Scientist: The target is the mouse UPF0598 protein C8orf82 homolog. What kind of site does our antibody Fv face?

Target: MWPPSGAVRNLALVLARSQRARTCSGVERVSYTQGQSPEPRTREYFYYVDHQGQLFLDDSKMKNFITCFKDLQFLVTFFSRLRPNHSGRYEASFPFLSLCGRERNFLRCEDRPVVFTHLLASDSESPRLSYCGGGEALAIPFEPARLLPLAANGRLYHPAPERAGGVGLVRSALAFELSACFEYGPSSPTVPSHVHWQGRRIALTMDLAPLLPAAPPP

Starting Fv: VH: QVQLVQPGAEVKKPGTSVKLSCKASGYTFTSYWMHWVRQAPGQGLEWIGEINPSGGFKYYNQKFKGRATLTVDKSTSTAYMELSSLRSEDTAVYYCAKEPGWSSGYRSYGMDVWGQGTLLTVSS VL: DIVMTQSPDSLAMSLGERVTLNCKASQSVDTYVSWYQQKPGQSPKLLIYWASNLESGVPDRFSGSGSATDFTLTISSVQAEDVADYHCQQYKQWLLTFGQGTKLEIK

Predicted complex (target, then binder):
């Protein structure tokens, strides 16, 4: 019955915040207020990104098309400044943050902070993948050889900027379209070996697999 | 309807103090930062400070630190700005202004709703 | 402190003309700039935030542009009700600062 009093007793936190750590009682929950200012000149906001690449306020009661952020300039600024959360605040619950002017914007994710939503064609260049509603401003070269289908969850992954975790999720609609290009070997009917792209047969490298966490329980 | 209601005018003598009020209605008072801004006659806008009604966090333009005090009364949804040691140079219209938050699909910035302002006259 | 400098200080325009108002920051404010309209005897009204985003209910003849240090507010076809002072404001840093304003009049 007394487990929560020990939950904040890790040595580094206790030494740095000994008096406040000793006030813990009851059920532990992530507690925050949108717009809080625990330090001078900083404001804190809390966000969530789903498996469709839609960005929401973390505490939004409804997370759907109506409530997701759509403003291009905001999305580009938010995701272009995304980095791992090493702030000392909310690191366990919000692994990423975006520093936008006076705002320290914490982000947690259903899967990955980068979710590829569209394949952008080019007349003279290789195709590019855009992510999180950012269009051309949030886009990287498409690397078909580095597509990673993960059998455990049925999802598809692709390289992403290192500052945002190095690997991104391909949203389900786009993954369905791309999966039509997969080739399966006779001895591996559930894991593709190649992708056919623009008339080329390309072997899948699977080099992203170490960057993904262990598959979650079903 | 979102409104910030301020008294129309105050007259004070130099060396005294004034406490200006700003009554909010039509929105959740504690969810949005409140700003105070002044405008001397014929002059531009000058930021005094900001307060978060939920946690009482407040920050001041250094020009006013030590003379300005921002407070809120959550039970009446009212913000207050007190200015002490008044001088003739403090004669101005004093506005309260609300920051926007989030609306369907957008994160807004700036000061979206302003009070009508209180004219403070400091004269002997 | 970030100083916001507006130009011109005032101008007079004929109805239907295109108006460009300028605002320059003393150091980069990225796109953290808002524009306000203040009609005579009234409080300021938000027009533009994030340098170029039009606030709800603002006529589409208003537009904003710029980044870093140089910003503009444009009225594509000025109307009589646009007679006002216009203020730019930065919110990149905690000390919020306004430009001195530009007065727009109709000839």
């Amino acid at each position: 019955m007394w487990p929560p009093s020990g939950a904040v007793r890790n040595l580094a936190l206790v030494l740095a915040r000994s008096q406040r750590a000793r006030t813990c009682s009851g059920v532990e929950r992530v507690s925050y207020t949108q717009g809080q200012s625990p330090e001078p000149r900083t404001r804190e906001y809390f966000y969530y990104v789903d498996h469709q690449g839609q960005l929401f306020l973390d505490d939004s009661k409804m997370k759907n098309f109506i409530t997701c952020f759509k403003d291009l300039q905001f999305l580009v600024t938010f995701f272009s400044r995304l980095r791992p959360n090493h702030s000392g605040r909310y690191e366990a619950s919000f692994p990423f943050l975006s520093l936008c002017g006076r705002e320290r914007n914490f982000l947690r994710c259903e899967d990955r902070p980068v979710v590829f939503t569209h394949l952008l064609a080019s007349d003279s260049e290789s195709p590019r993948l855009s992510y999180c509603g950012g269009g051309e401003a949030l886009a990287i070269p498409f690397e078909p050889a580095r597509l990673l289908p993960l059998a455990a969850n049925g999802r598809l992954y692709h390289p992403a900027p290192e500052r945002a975790g190095g690997v991104g999720l391909v949203r389900s609609a786009l993954a369905f379209e791309l999966s039509a290009c997969f080739e399966y070997g006779p001895s591996s009917p559930t894991v593709p070996s190649h992708v056919h792209w623009q008339g080329r047969r390309i072997a899948l490298t699977m080099d992203l697999a170490p960057l993904l966490p262990a598959a979650p329980p079903p | 309807q979102v409104q910030l209601v301020q008294p129309g005018a105050e007259v004070k003598k130099p060396g005294t103090s004034v406490k200006l009020s700003c009554k909010a209605s039509g929105y959740t008072f504690t969810s949005y930062w409140m700003h105070w801004v002044r405008q001397a006659p014929g002059q531009g806008l000058e930021w005094i400070g900001e307060i978060n009604p939920s946690g009482g966090f407040k920050y001041y333009n250094q020009k006013f630190k030590g003379r300005a005090t921002l407070t809120v009364d959550k039970s009446t949804s009212t913000a207050y700005m007190e200015l002490s040691s008044l001088r003739s140079e403090d004669t101005a219209v004093y506005y309260c202004a609300k920051e926007p938050g989030w609306s369907s699909g957008y994160r807004s910035y700036g000061m979206d709703v302003w009070g009508q302002g209180t004219l403070l006259t400091v004269s002997s | 402190d970030i100083v916001m400098t507006q130009s011109p200080d005032s101008l007079a325009m004929s109805l239907g003309e295109r108006v460009t108002l300028n605002c320059k920051a003393s150091q980069s404010v990225d796109t953290y700039v808002s524009w306000y309209q203040q009609k005579p005897g009234q409080s300021p009204k938000l027009l533009i935030y994030w340098a170029s985003n039009l606030e709800s209910g603002v006529p589409d003849r208003f537009s904003g542009s710029g980044s870093a240090t140089d910003f503009t507010l444009t009225i594509s076809s000025v109307q009589a009700e646009d007679v006002a002072d216009y203020h730019c404001q930065q919110y990149k840093q905690w000390l919020l600062t306004f430009g001195q304003g530009t007065k727009l009049e109709i000839k």

Colleague: The site combines loops with neighbouring strands and helical residues, and offers both charged and hydrophobic side chains. Every structure and outcome here is a prediction, with no measured affinity behind it. Numbering runs sequentially along each chain.

Scientist: Take light-chain T31W/L96K. The threonine only grazes target Q73, and the leucine target R102. What happens?

Colleague: The modelled interface deteriorates sharply, and no reliable pose emerges. Tryptophan may crowd the site, or lysine may repel target R102, but their effects cannot be separated.

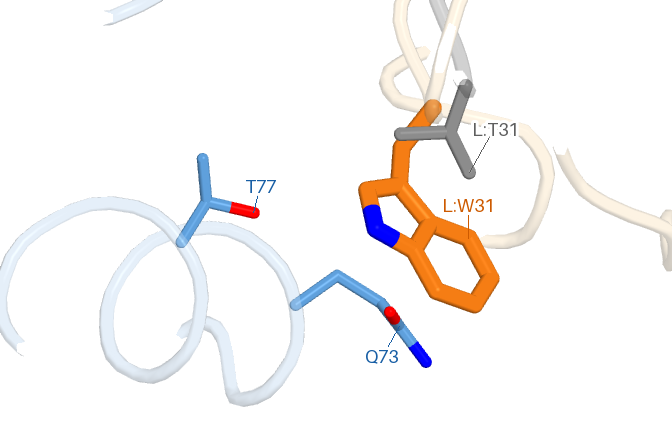
Light-chain T31W near target Q73 and T77, with the old side chain gray, the new one orange and target residues blue. These views use one predicted model apiece and draw its polar contacts as dashes; some don't hold up in repeat predictions, and the text doesn't count them.

Scientist: Heavy-chain F57 rests against target S37. What about F57Q?

Colleague: The modelled interface deteriorates. Glutamine hardly reaches S37, and heavy-chain W102 loses its contacts with target Y47 and F69. A flexible side chain may fit this loop less well, so the parent sequence keeps phenylalanine.

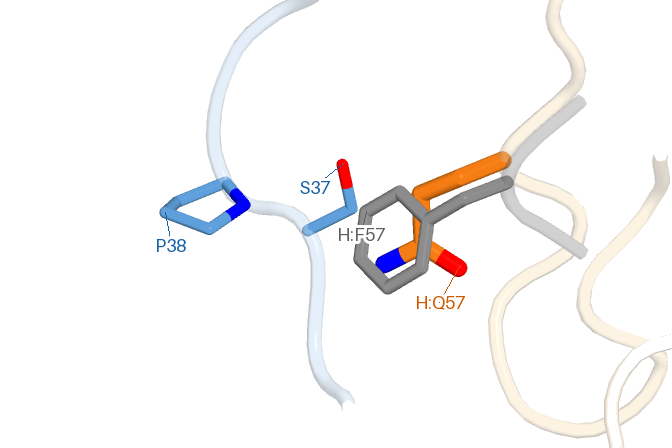
Heavy-chain F57Q beside target S37 and P38.

Scientist: And heavy-chain F57M, replacing that same ring against target S37?

Colleague: Again the modelled interface deteriorates. Methionine only brushes S37, and heavy-chain W102 loses the same contacts. Hydrophobicity alone apparently cannot replace the ring's fit.

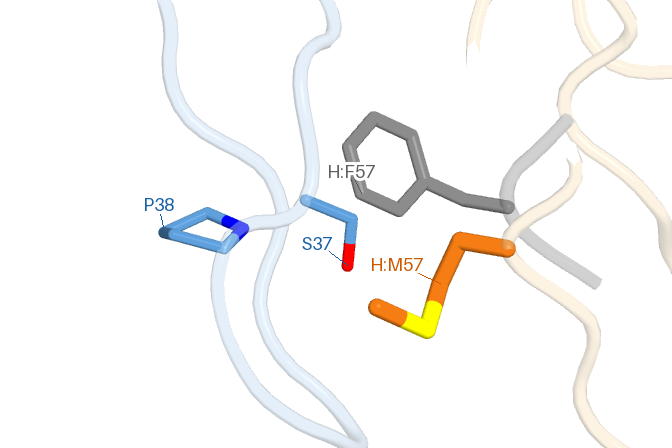
Heavy-chain F57M beside target S37 and P38.

Scientist: How does heavy-chain F57W fare at that contact with target S37?

Colleague: It improves the modelled interface and becomes the parent sequence. Tryptophan lies against target Q36 and S37 and hydrogen-bonds to the S37 backbone. Its broad ring and polar NH plausibly suit this loop better than phenylalanine does.

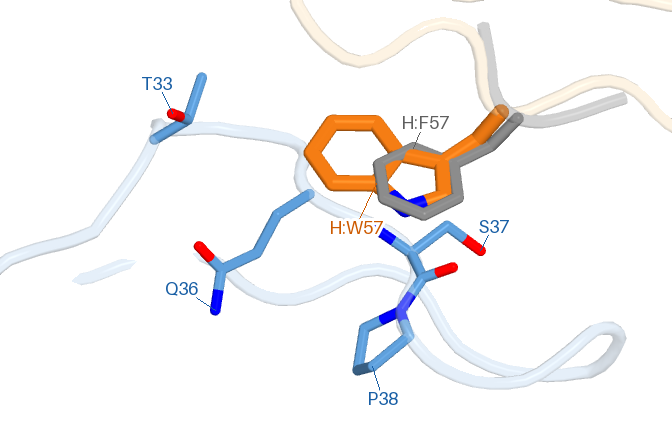
Heavy-chain F57W with target T33, Q36, S37 and P38.

Scientist: Consider heavy-chain Y106Q/light-chain W94Y. The original rings lean on target D71 and R41, respectively.

Colleague: There is a large deterioration in the modelled interface, and the antibody's placement becomes uncertain. Losing aromatic surface could be responsible, though neither mutation is isolated. The parent sequence stands.

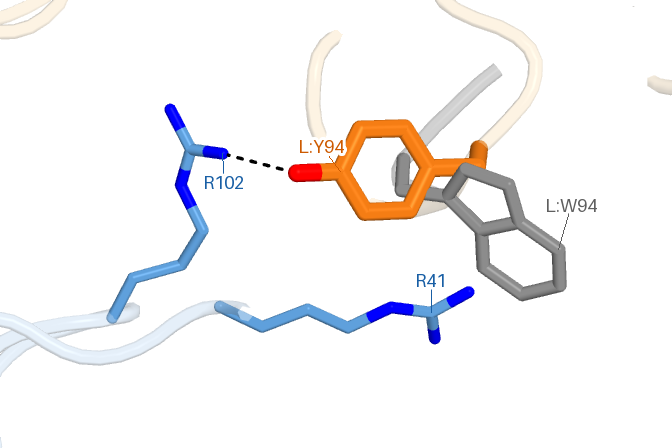
Light-chain W94Y near target R41 and R102, with the old binder laid onto the new pose.

Scientist: What about light-chain N53K/L95P? The asparagine hydrogen-bonds to target D71, while the leucine has no lasting target contact.

Colleague: The modelled interface improves, and both mutations enter the parent sequence. Lysine forms a salt bridge with target D71 and rests against Q73, while proline makes no consistent contact. Charge pairing is a plausible reason, but proline could also help by stiffening its loop.

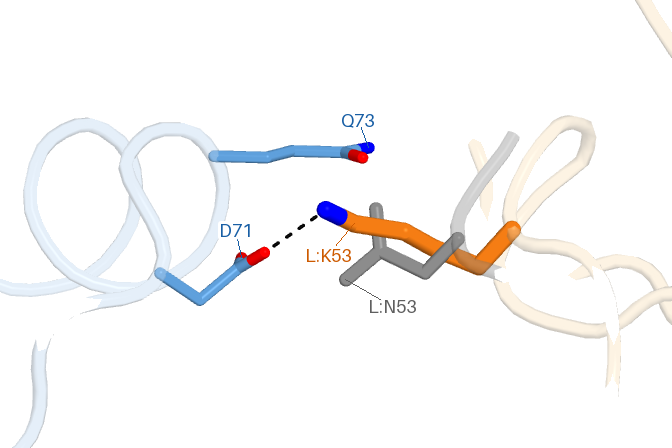
Light-chain N53K with target D71 and Q73.

Scientist: Heavy-chain E50 forms salt bridges with target R43 and R102. What follows from E50S?

Colleague: The modelled interface deteriorates severely, leaving no trustworthy pose. Serine is short and neutral, so it probably leaves those arginines without an important countercharge. Glutamate stays.

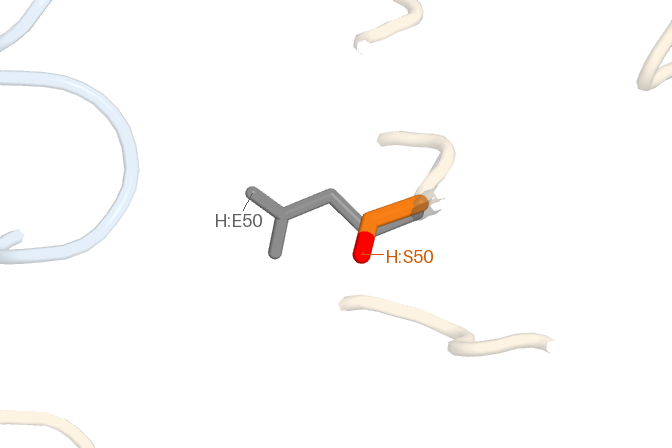
Heavy-chain E50S, with the old binder laid onto the new pose and no target residue close enough to draw.

Scientist: Take light-chain Y91D/P95L. The tyrosine's backbone hydrogen-bonds to target R102, and the proline has no regular target partner.

Colleague: For this candidate the modelled interface deteriorates. The antibody adopts a different pose, where aspartate makes a salt bridge and a backbone hydrogen bond with target R83. Either mutation might reshape the loop they share, and neither is kept.

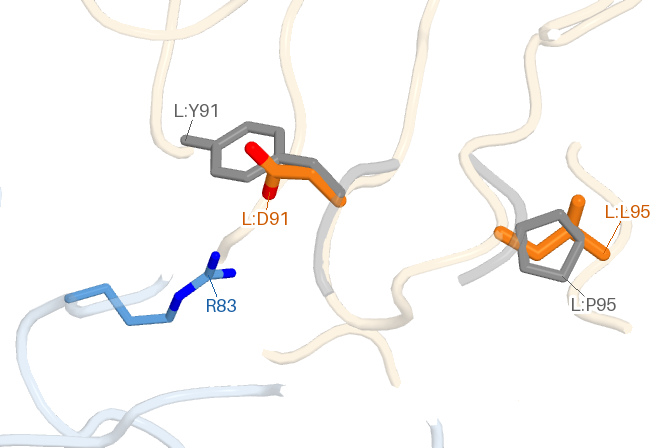
Light-chain Y91D/P95L with target R83, the old binder laid onto the new pose.

Scientist: How about heavy-chain Y59T/Y109V? Y59 lies against target S37 and R41, hydrogen-bonding to S37 and the E39 and R41 backbones. Heavy-chain Y109 touches and hydrogen-bonds to target E103.

Colleague: The modelled interface deteriorates greatly. Neither replacement keeps a steady hold on the target, probably because both are too short. How much each contributes remains unknown.

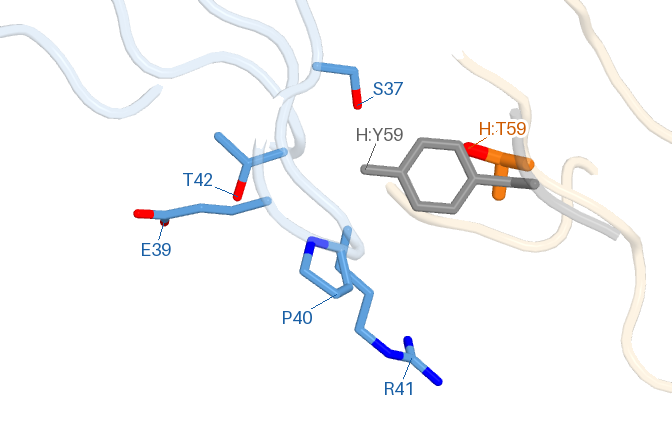
Heavy-chain Y59T with target S37, E39, P40, R41 and T42.

Scientist: Heavy-chain W102 nestles against target Q34, Y45, L57 and F69 and hydrogen-bonds to Y47. What does W102M do?

Colleague: It brings a steep deterioration in the modelled interface, with no dependable placement. Methionine presumably cannot cover this largely hydrophobic patch as the ring does, and it lacks the ring's hydrogen-bond donor. The parent sequence retains tryptophan.

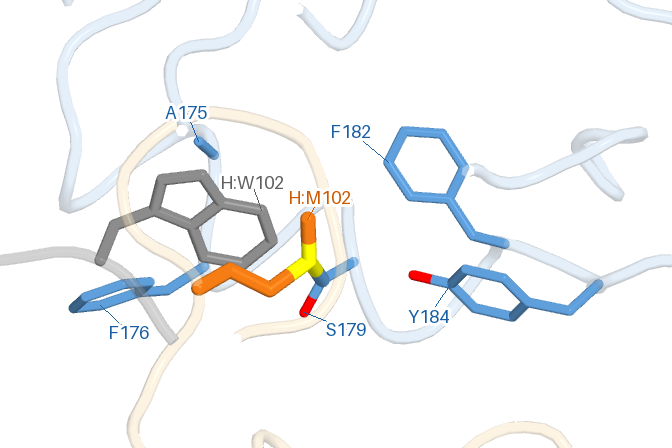
Heavy-chain W102M with target A175, F176, S179, F182 and Y184, the old binder laid onto the new pose.

Scientist: Consider heavy-chain Y59N/light-chain Q93D. The tyrosine contacts target S37, E39 and R41, while the glutamine just skims target R102.

Colleague: The modelled interface improves slightly, making this candidate the parent sequence. Asparagine keeps a hydrogen bond to the target R41 backbone, and aspartate forms a salt bridge with that arginine. The charge pair may offset the lost ring, though neither mutation can take the credit alone.

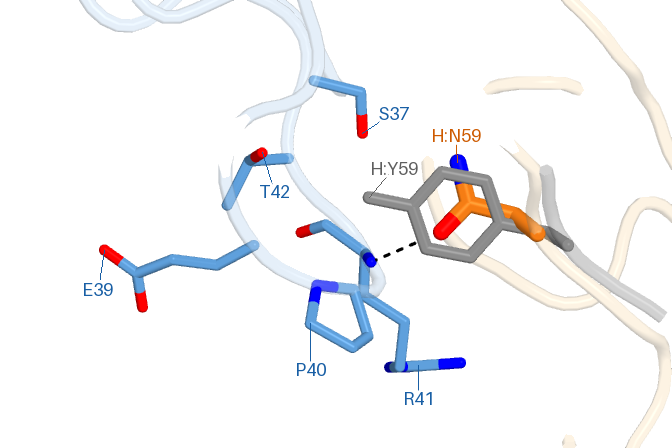
Heavy-chain Y59N with target S37, E39, P40, R41 and T42.

Scientist: And heavy-chain G105M/light-chain W94D? The glycine hydrogen-bonds to target K70, backbone to backbone. The tryptophan covers target R41, T42, R43 and R102, and its backbone hydrogen-bonds to R41.

Colleague: Here the modelled interface deteriorates sharply. Methionine touches target K70 and makes backbone hydrogen bonds with K70 and D71. Aspartate touches target R41 and forms a salt bridge with R102, but misses T42 and R43. Perhaps the new bonds cannot repay the loss of tryptophan's broad surface or glycine's flexibility.

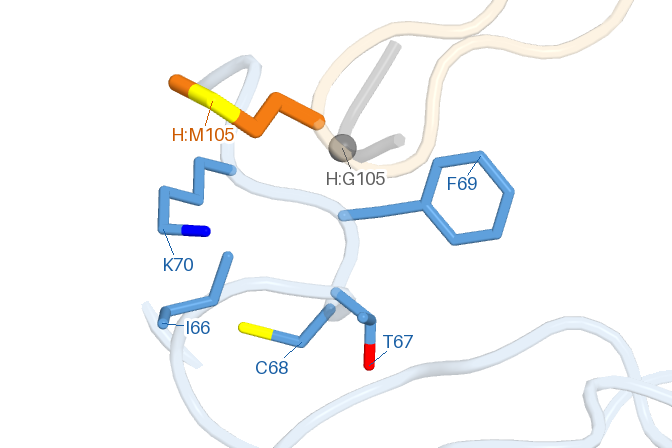
Heavy-chain G105M beside target I66, T67, C68, F69 and K70.

Scientist: What about heavy-chain G105I alone, at that backbone bond to target K70?

Colleague: The modelled interface deteriorates, although isoleucine preserves the bond and adds packing against K70. Those contacts do not explain the result. The loop may need a shape that glycine adopts more easily, and the parent sequence keeps it.

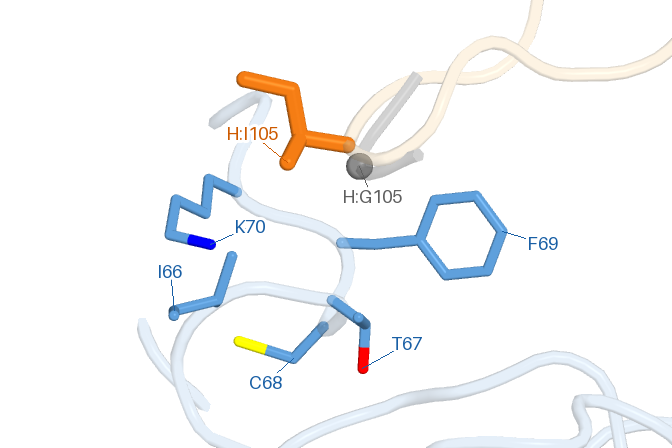
Heavy-chain G105I beside target I66, T67, C68, F69 and K70.

Scientist: Heavy-chain W57 now lies across target T33, Q36 and S37. How does W57S compare?

Colleague: The modelled interface holds roughly level, so the parent sequence is unchanged. Serine touches target S37 and hydrogen-bonds to its backbone, while contacts shift elsewhere, with heavy-chain Y32 reaching target M1 and P4. These changes may compensate for the ring, suggesting that bulk is not essential in this background.

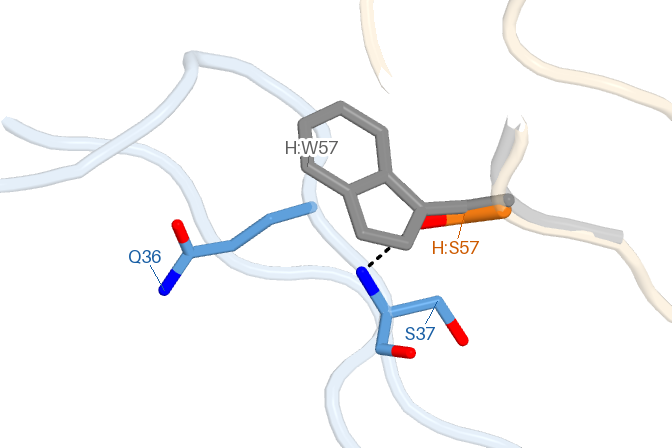
Heavy-chain W57S near target Q36 and S37, with the old binder laid onto the new pose.

Scientist: Which candidate is best overall?

Colleague: The one carrying heavy-chain F57W/Y59N and light-chain N53K/Q93D/L95P. Its modelled interface improves greatly on the start and is predicted with confidence.

Its sequence: VH: QVQLVQPGAEVKKPGTSVKLSCKASGYTFTSYWMHWVRQAPGQGLEWIGEINPSGGWKNYNQKFKGRATLTVDKSTSTAYMELSSLRSEDTAVYYCAKEPGWSSGYRSYGMDVWGQGTLLTVSS VL: DIVMTQSPDSLAMSLGERVTLNCKASQSVDTYVSWYQQKPGQSPKLLIYWASKLESGVPDRFSGSGSATDFTLTISSVQAEDVADYHCQQYKDWPLTFGQGTKLEIK

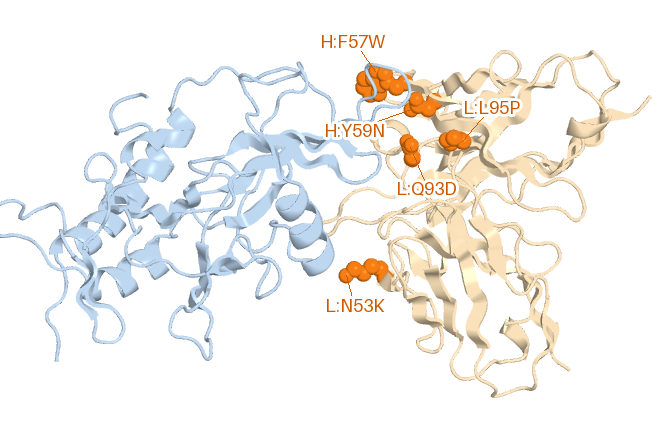
The final complex, with the target pale blue, the binder pale orange and side chains that differ from the start as orange spheres.

Scientist: So what does this target want from a binder?

Colleague: The predictions favor complementary charges. Acidic heavy-chain E50 faces target R43 and R102, heavy-chain E99 also meets R43, and light-chain D93 and D30 meet target R41 and R81, respectively. Basic light-chain K53 pairs with target D71, and heavy-chain R107 with target E103. Of these, only heavy-chain E50 is varied alone.

They also favor a large aromatic, heavy-chain W102, against target Y45, L57 and F69. Paired mutations suggest, less firmly, keeping the rings of light-chain W94 and heavy-chain Y109, along with light-chain P95. Heavy-chain position 105 does best with glycine, while heavy-chain position 57 accepts tryptophan or serine, both capable of hydrogen bonding, and fares worse with glutamine or methionine.

The predictions argue against neutralizing heavy-chain E50, shrinking heavy-chain W102, enlarging heavy-chain G105, or combining bulk at light-chain position 31 with positive charge beside target R102.